# Designing an antibody against a Chitinophagaceae RNA-binding protein

The target is an RNA-binding protein from Chitinophagaceae, or possibly one domain of it. The site lies mainly on its strands and loops, and the binder is an antibody Fv.

Target sequence: MNIKVSNLNRLTTVQHLLNLFVPFGVVQSVKIVKKDITGRSQGTGYVKMDRFSGNSAINGLNYFRFMNFYIEVSEAPM

Starting design: VH: QVQLVQSGAEVRKPGASVKVSCKASGDTISDYDISWVRQAPGQGLEWMGSIYPAASNTAYAQKFQGRVTITADESTSTAYMELSSLRSEDTAIYYCARAPYGGHGADSWGKGTLVTVSS VL: DIQMTQSPSTLSASIGDRVTITCRASEGNPYSLAWYQQKPGKAPKLLIYKGSTLQSGAPSRFSGSGSGTDFTLTISSLQPDDFATYYCQQDYKRPETFGGGTKLEIK

Computed backbone of the complex, before any changes:
Amino acid sequence: MNIKVSNLNRLTTVQHLLNLFVPFGVVQSVKIVKKDITGRSQGTGYVKMDRFSGNSAINGLNYFRFMNFYIEVSEAPM
Amino acid sequence: QVQLVQSGAEVRKPGASVKVSCKASGDTISDYDISWVRQAPGQGLEWMGSIYPAASNTAYAQKFQGRVTITADESTSTAYMELSSLRSEDTAIYYCARAPYGGHGADSWGKGTLVTVSS
Amino acid sequence: DIQMTQSPSTLSASIGDRVTITCRASEGNPYSLAWYQQKPGKAPKLLIYKGSTLQSGAPSRFSGSGSGTDFTLTISSLQPDDFATYYCQQDYKRPETFGGGTKLEIK
């Protein structure tokens, strides 16, 4: 399952996002989209997990206050 | 020491819009969360949304999504809340509140702005 | 949405009493739980944040405790100034939600 994370604080690193998801299960990969015109993070990341752990993470983390921003977590297209 | 000064009471008809201001006197709003919380007569507190002005990051309660717009002007240390498509159920006192960055509860509150929606 | 259930909705007590007010969250992990006091015609005032940390300027007779889903506000010896309505609040998920309030009245 590919998971999209939106409204991330621009200071969020791959390690921050990994640490956020590991309580829900094995994290297969983590990416943060870094490309805008300025090279700054666009506040979007992607996490891959198995479907059971991924659904648990979506339910637990959607609208969660992470680094002071209320993030959005949903299943992303493959 | 810090005062949140809100704009004055408003009377509106159903279907109209209202915009309430909240100015931080003697300090900045840049490193704080500014929240808007309303209270209908005889009722409890209801969070509407918030803004972190330094990043222009907003969050809204789903109930108000599409009707509420929260903005800030850092140069004047002023936050704004605009509520559109007003109904009689929107009659309430609207508070702005300031919390330290990092979610430590709202330690400063405006005195409230009464918005009355009547035909 | 996280439901915040306060109890009791009304509490009658005498000066000098120890009182407790409870707040239950529908989901656990509200490390950012806050307690507010509100008097008629006035804005809420922060008493407790992060579940148990007393706000600067709040009287030391107020304390907060609890974890997970169950939290309490305690007034160790009730004073005349403490008759008010009390609200709990979570802000760890949006929408931020308040409890329904507890009105503390003189017995």
């Amino acid at each position: 399952m590919n998971i999209k994370v939106s409204n991330l604080n621009r200071l969020t690193t791959v390690q921050h996002l990994l640490n956020l998801f590991v309580p829900f299960g094995v994290v297969q990969s983590v990416k943060i989209v870094k490309k805008d015109i300025t090279g700054r993070s666009q506040g979007t990341g992607y996490v891959k997990m198995d479907r059971f752990s991924g659904n648990s993470a979506i339910n637990g983390l959607n609208y969660f206050r992470f680094m002071n921003f209320y993030i959005e977590v949903s299943e992303a297209p493959m | 020491q810090v005062q949140l000064v809100q704009s004055g009471a408003e009377v509106r008809k159903p279907g109209a819009s209202v915009k309430v201001s909240c100015k931080a006197s003697g300090d900045t709003i840049s490193d704080y969360d500014i929240s808007w919380v309303r209270q209908a007569p005889g009722q409890g507190l209801e969070w509407m949304g918030s803004i972190y002005p330094a990043a222009s990051n907003t969050a809204y309660a789903q109930k108000f999504q599409g009707r509420v717009t929260i903005t800030a002007d850092e140069s004047t240390s002023t936050a704004y809340m605009e509520l559109s498509s007003l109904r009689s159920e929107d009659t309430a006192i609207y508070y702005c509140a300031r919390a330290p960055y990092g979610g430590h509860g709202a330690d400063s509150w405006g005195k409230g702005t009464l918005v009355t929606v009547s035909s | 949405d996280i439901q915040m259930t306060q109890s009791p909705s009304t509490l009658s007590a005498s000066i000098g009493d120890r009182v407790t007010i409870t707040c239950r969250a529908s989901e656990g992990n509200p490390y950012s739980l806050a307690w507010y006091q509100q008097k008629p015609g006035k804005a809420p005032k922060l008493l407790i944040y992060k579940g148990s940390t007393l706000q600067s300027g709040a009287p030391s007779r107020f304390s907060g405790s609890g974890s997970g889903t169950d939290f309490t506000l305690t007034i160790s010896s009730l004073q005349p100034d403490d008759f008010a309505t009390y609200y709990c609040q979570q802000d760890y998920k949006r929408p931020e939600t308040f409890g329904g309030g507890t009105k503390l009245e003189i017995k």

The site includes target residues Tyr63, Phe64, Arg65, Phe69, Tyr70 and Glu72 on strands, Asn7, Met67 and Asn68 in loops, and Gly60 in a helix. Binder residues are marked HC (heavy chain) or LC (light chain), and unmarked residues are the target's. Numbering runs sequentially along each chain.

Every structure and effect on binding here comes from computation, not experiment. Each round is compared with the template, the best design so far.

## CDR-L3 and CDR-H2

Round 1: What is the expected effect of LC Glu96→Phe on binding?

Result: It is expected to diminish binding greatly. The glutamate hydrogen-bonds to Tyr70 and rests against it, whereas the variant has no reliable pose. Phenylalanine cannot make that bond and may be too bulky here.

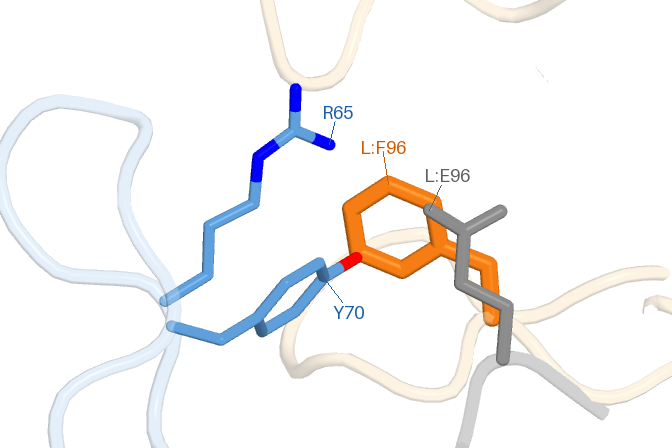
LC Glu96→Phe is overlaid on the earlier pose near Arg65 and Tyr70, with the old side chain gray, the new one orange and target residues blue. Only one of the repeated predictions is pictured each time, with dashes for its possible hydrogen bonds; only those that persist from model to model count as bonds in the text.

Round 2: Would you expect HC Ala54→Glu to destabilise the complex?

Result: No, the complex is predicted to be more stable, and this becomes the template. Neither residue steadily touches the target from this CDR-H2 position, so direct contacts do not explain the gain.

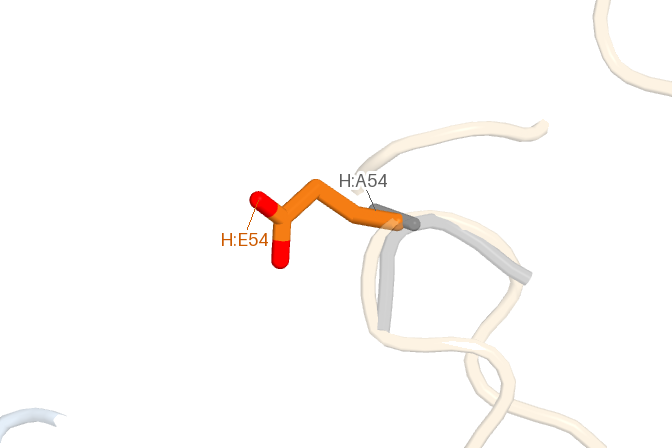
HC Ala54→Glu is shown with no target residue close enough to draw.

Round 3: Which way does affinity move with LC Arg94→Phe?

Result: Sharply downward, by prediction, with no dependable pose. The arginine lies against Tyr63 and Tyr70, forms a salt bridge with Glu72 and bonds backbone to backbone with Tyr63. A ring could offer packing, but the missing positive charge probably matters.

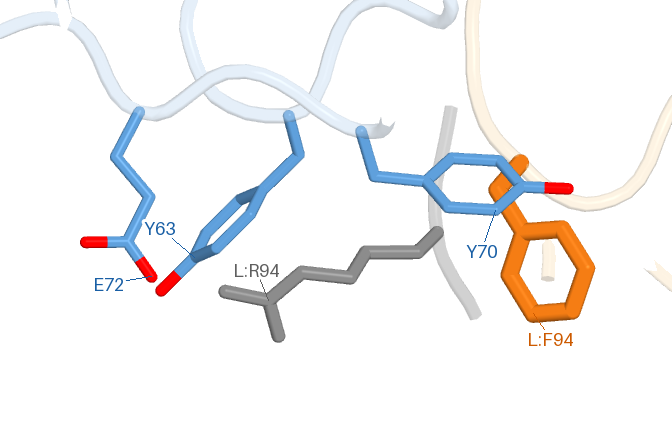
LC Arg94→Phe is shown with Tyr63, Tyr70 and Glu72.

## The heavy chain beside Arg65 and Asn68

Round 4: How should HC Gly102→Asp affect binding?

Result: It is expected to weaken binding. Glycine, in CDR-H3, offers only a backbone hydrogen bond to Asn68. Aspartate pairs with Arg65 and bonds to the Met67 and Asn68 backbones. However, HC Asp33 loses its bond to Asn68, and HC Tyr101 its bonds to Asn9 and Met67. In this setting, the losses may outweigh the gains.

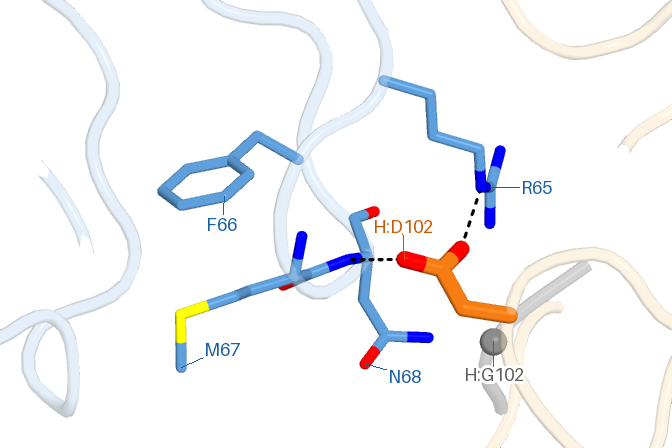
HC Gly102→Asp is shown with Arg65, Met67 and Asn68.

Round 5: Is HC Asp33→Leu likely to destabilise the complex?

Result: Yes, the model predicts a less stable complex. This CDR-H1 aspartate forms a salt bridge with Arg65 and a hydrogen bond with Asn68. Leucine merely presses against them and Tyr70, and HC Tyr101 and LC Asp91 also lose hydrogen bonds. Nonpolar contact seems a poor substitute beside these polar groups.

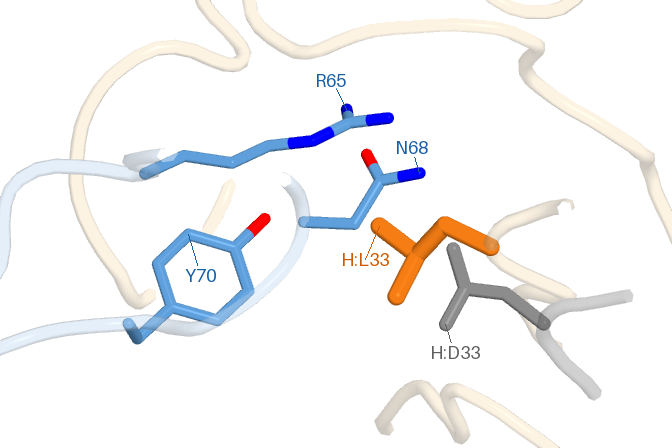
HC Asp33→Leu is shown with Arg65, Asn68 and Tyr70.

## CDR-H3, CDR-L3 and their neighbours

Round 6: Where does affinity go with HC Tyr101→Asp, HC Gly103→Phe, LC Arg94→Phe and LC Glu96→Ser?

Result: Predicted affinity falls steeply, and the pose is uncertain. In the template, HC Tyr101 bonds to Asn9 and Met67, HC Gly103 only grazes the target, and LC Glu96 pairs with Arg65. LC Arg94→Phe was damaging alone and could suffice to explain this.

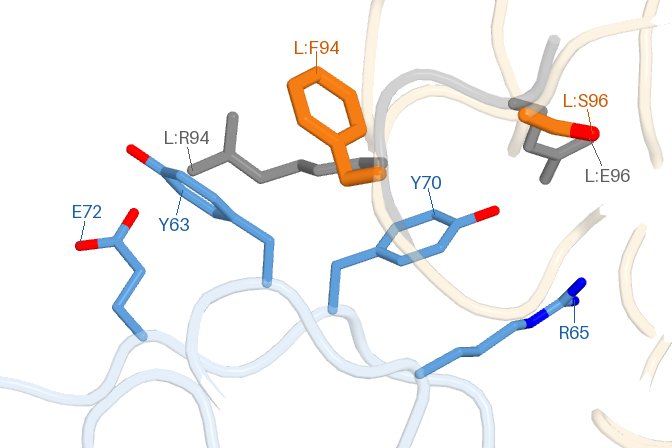
LC Arg94→Phe and LC Glu96→Ser are shown with Tyr63, Arg65, Tyr70 and Glu72.

Round 7: What should HC Tyr101→His, LC Tyr92→Arg, LC Lys93→Val and LC Glu96→Tyr do to binding?

Result: They are expected to reduce it greatly, leaving no trustworthy pose. Valine cannot reproduce the side-chain bonds from LC Lys93 to the Asn59 and Gly60 backbones. Adding arginine and removing glutamate near Arg65 may also be unfavorable, but no single cause is isolated.

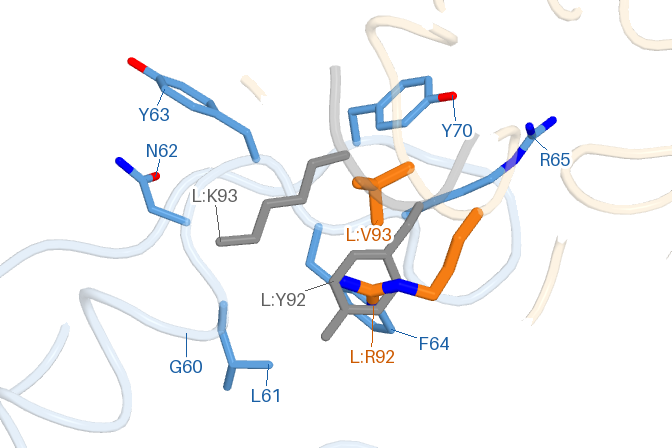
LC Lys93→Val and LC Tyr92→Arg are overlaid on the earlier pose near Gly60, Tyr63, Phe64 and Arg65.

Round 8: Would HC Ser30→Thr, HC Ala99→Arg, HC Gly102→Asp and LC Lys93→Tyr destabilise the complex?

Result: No, they are predicted to stabilise it, and all four enter the template. LC Tyr93 keeps a bond to the Gly60 backbone and lays its ring against Gly60 and Phe64. HC Asp102 pairs with Arg65 as HC Asp33 loses that salt bridge. HC Arg99 newly touches Arg65 despite their like charges, while HC position 30 still makes no steady contact.

HC Asp102 was unfavorable alone, so either its new neighbours suit it or the other changes outweigh its cost.

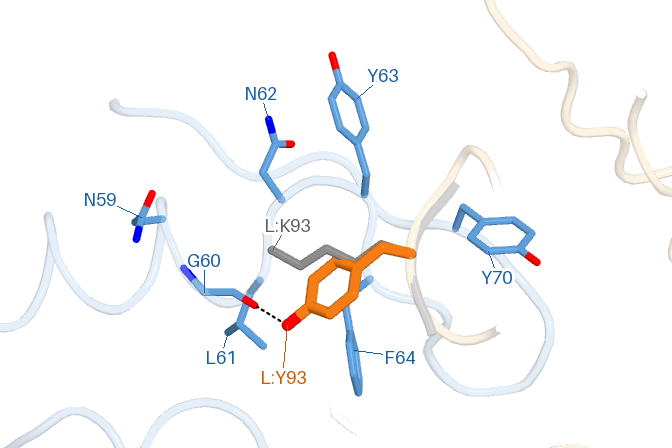
LC Lys93→Tyr is shown with Asn59, Gly60, Tyr63 and Phe64.

Round 9: Which way does affinity move with HC Tyr52→Trp, HC Arg99→Phe, LC Tyr31→Arg and LC Tyr93→His?

Result: Far downward, in the model. HC Trp52 adds a bond to the Asn68 backbone and reaches Tyr70, and HC Asp33 and LC Asp91 regain salt bridges with Arg65. But HC Phe99 scarcely meets Arg65, LC Arg31 gives up the tyrosine's contact with Phe64, and LC His93 loses Gly60. These losses together may dominate.

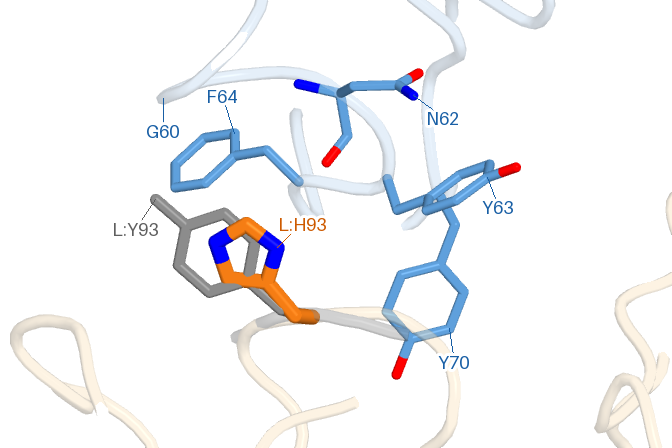
LC Tyr93→His is shown with Gly60, Tyr63 and Phe64.

Round 10: What effect is expected from HC Arg99→Leu, LC Asp91→Ala, LC Tyr92→Trp and LC Glu96→Pro?

Result: Binding is expected to be much weaker, with no credible pose. Two acids near Arg65 disappear, including LC Glu96, its salt-bridge partner. Proline could also distort the loop whose backbone bonds to Arg65, though the four effects cannot be separated.

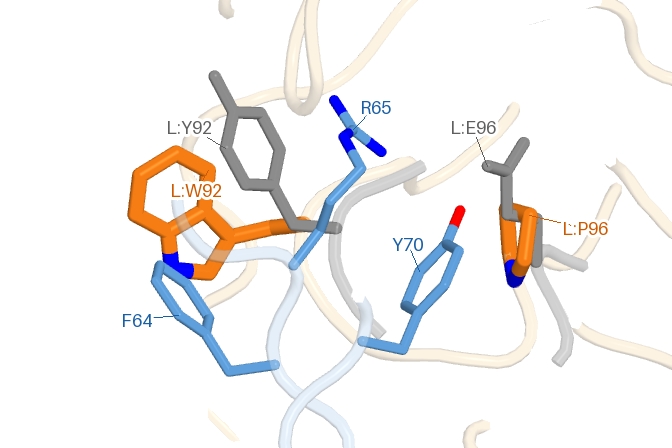
LC Tyr92→Trp and LC Glu96→Pro are overlaid on the earlier pose near Phe64, Arg65 and Tyr70.

## The aromatic patch from Tyr63 to Tyr70

Round 11: Would you expect HC Tyr52→Trp, HC Gly105→Ala, LC Ser52→Asn and LC Tyr92→Thr to destabilise the complex?

Result: No, predicted stability improves, making this the template. HC Trp52 keeps the tyrosine's packing on Asn68 and Phe69, extends it to Tyr70 and hydrogen-bonds to Asn68. The smaller LC Thr92 preserves the Phe64 contact and the backbone bond to Arg65. LC Asp91 replaces LC Glu96 in pairing with Arg65.

The other two positions make no steady contact before or after. Tryptophan's larger ring plausibly helps, but it also appeared in round 9 and is never tested alone.

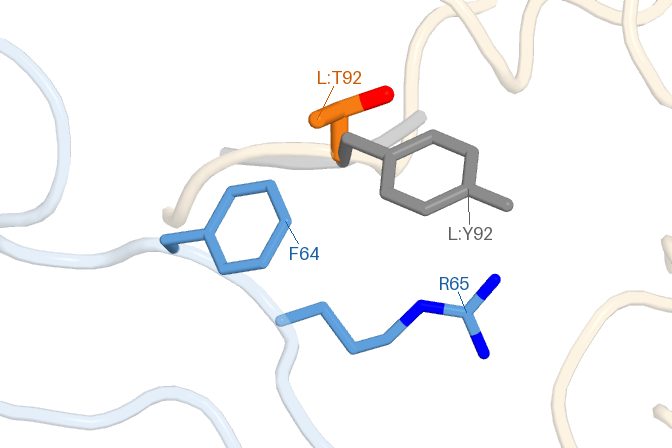
LC Tyr92→Thr is shown with Phe64 and Arg65.

Round 12: How does affinity shift with HC Asp31→Ser, HC Trp52→Tyr, HC Asn57→Met and LC Arg94→Tyr?

Result: It is predicted to drop sharply, and no convincing pose emerges. The replaced heavy-chain residues hydrogen-bond to Asn68 and Asn7 and cover Phe69. Another ring at LC position 94 again removes the charge facing Glu72, a likely contributor given round 3.

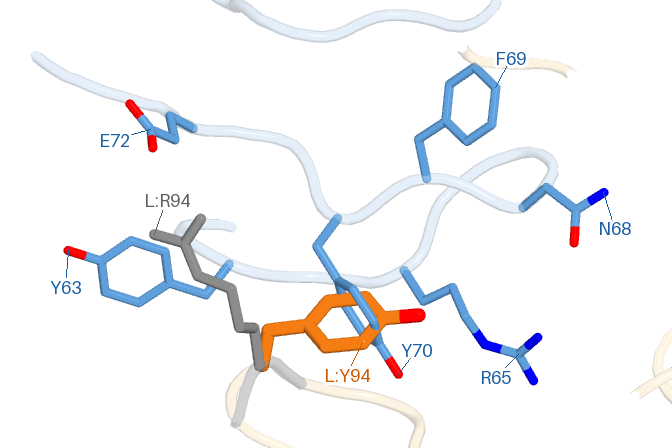
LC Arg94→Tyr is overlaid on the earlier pose near Tyr63, Tyr70 and Glu72.

## CDR-L3 from Arg65 to Gly60

Round 13: What is the expected effect of LC Asp91→Leu?

Result: It is expected to diminish binding greatly. Aspartate forms a salt bridge with Arg65 and a backbone hydrogen bond to Tyr70, while leucine hardly reaches either. HC Trp52 also loses its bond to Asn68. The position appears to need an acid.

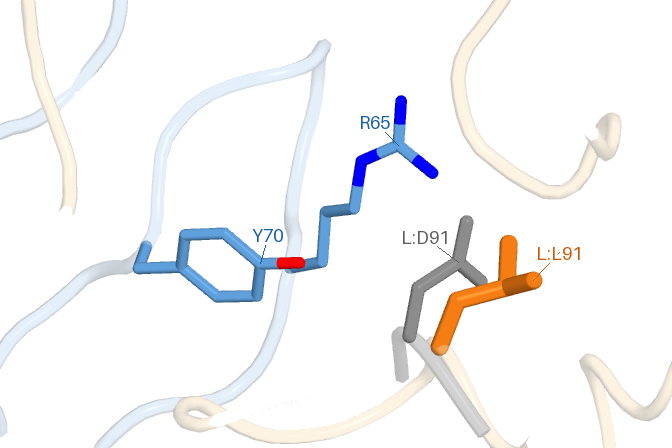
LC Asp91→Leu is shown with Arg65 and Tyr70.

Round 14: Would LC Asp91→Glu destabilise the complex?

Result: Yes, by prediction, though less than leucine does. Glutamate retains both interactions, so the contacts do not explain the decline. Its extra methylene may make the fit less comfortable.

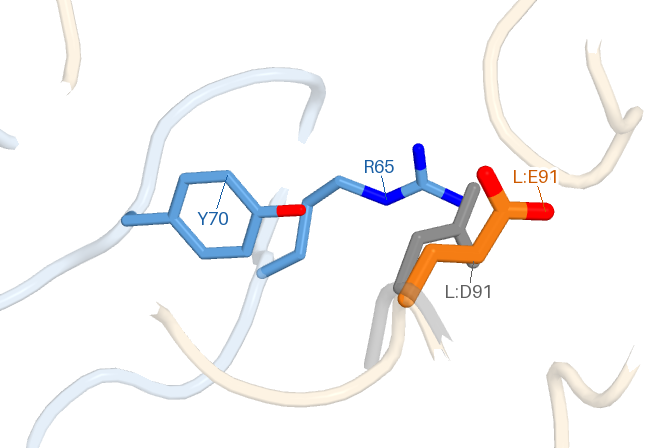
LC Asp91→Glu is shown with Arg65 and Tyr70.

Round 15: Which direction does affinity take with HC Trp52→Tyr, HC Asp102→Gly, LC Thr92→Tyr and LC Tyr93→Lys?

Result: Steeply downward, as computed. All four restore starting residues. HC Tyr52 loses the Asn68 bond and Tyr70 packing, and HC Gly102 loses the Arg65 salt bridge. LC Lys93 bonds to Asn59 and Gly60 but trades Phe64 for Tyr63, while LC Tyr92 keeps threonine's contacts. The replaced residues evidently help here as a group.

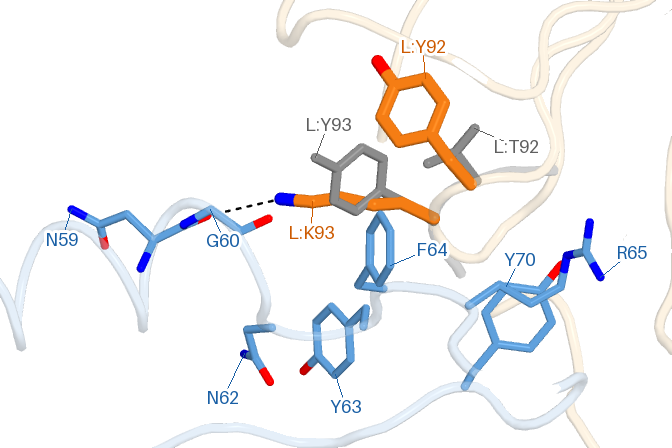
LC Tyr93→Lys and LC Thr92→Tyr are shown with Asn59, Gly60, Tyr63, Phe64 and Arg65.

Round 16: How should LC Tyr93→Ile affect binding?

Result: It is expected to weaken binding greatly. Isoleucine still touches Phe64 and adds Tyr63, but cannot make tyrosine's bond to the Gly60 backbone. The bond from HC Trp52 to Asn68 also disappears. Packing alone seems insufficient here.

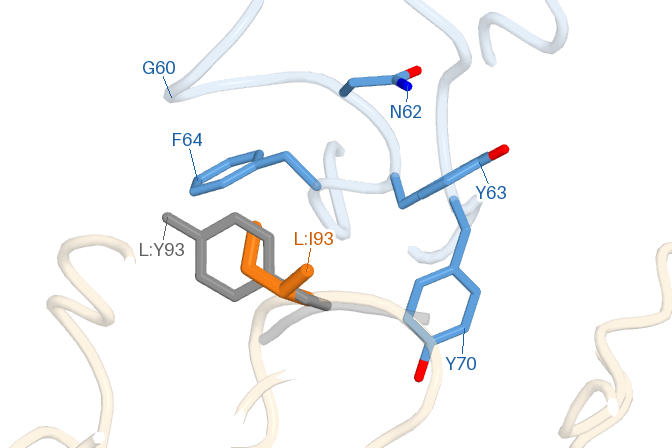
LC Tyr93→Ile is shown with Gly60, Tyr63 and Phe64.

## What the target asks of a binder

The best design is the round 11 template, which also carries the changes from rounds 2 and 8. It is predicted to bind far better than the start, with a confidently modelled interface.

Its sequence: VH: QVQLVQSGAEVRKPGASVKVSCKASGDTITDYDISWVRQAPGQGLEWMGSIWPEASNTAYAQKFQGRVTITADESTSTAYMELSSLRSEDTAIYYCARRPYDGHAADSWGKGTLVTVSS VL: DIQMTQSPSTLSASIGDRVTITCRASEGNPYSLAWYQQKPGKAPKLLIYKGNTLQSGAPSRFSGSGSGTDFTLTISSLQPDDFATYYCQQDTYRPETFGGGTKLEIK

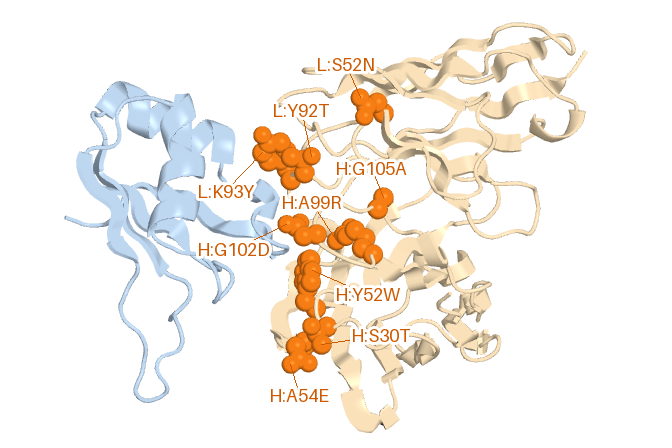
The whole final complex shows the target pale blue, the binder pale orange and side chains that differ from the start as orange spheres.

The predictions favor a CDR-L3 that combines charge, hydrogen bonding and packing. That means a short acid at LC 91 for Arg65, arginine at LC 94 for Glu72 and the flanking tyrosines, and glutamate at LC 96 for Tyr70. At LC 93 they favor tyrosine, which reaches both Phe64 and the Gly60 backbone. LC 92 bonds through its backbone and accommodates threonine or tyrosine.

On the heavy chain, they favor keeping HC Asp33 and, with support only from combined changes, HC Trp52 across Asn68, Phe69 and Tyr70, and HC Asp102 with HC Arg99 beside Arg65. HC Glu54 is favored without any steady contact.

They disfavor swapping the interface's charged or hydrogen-bonding side chains for nonpolar ones, placing rings at LC 94 or LC 96, and lengthening the acid at LC 91.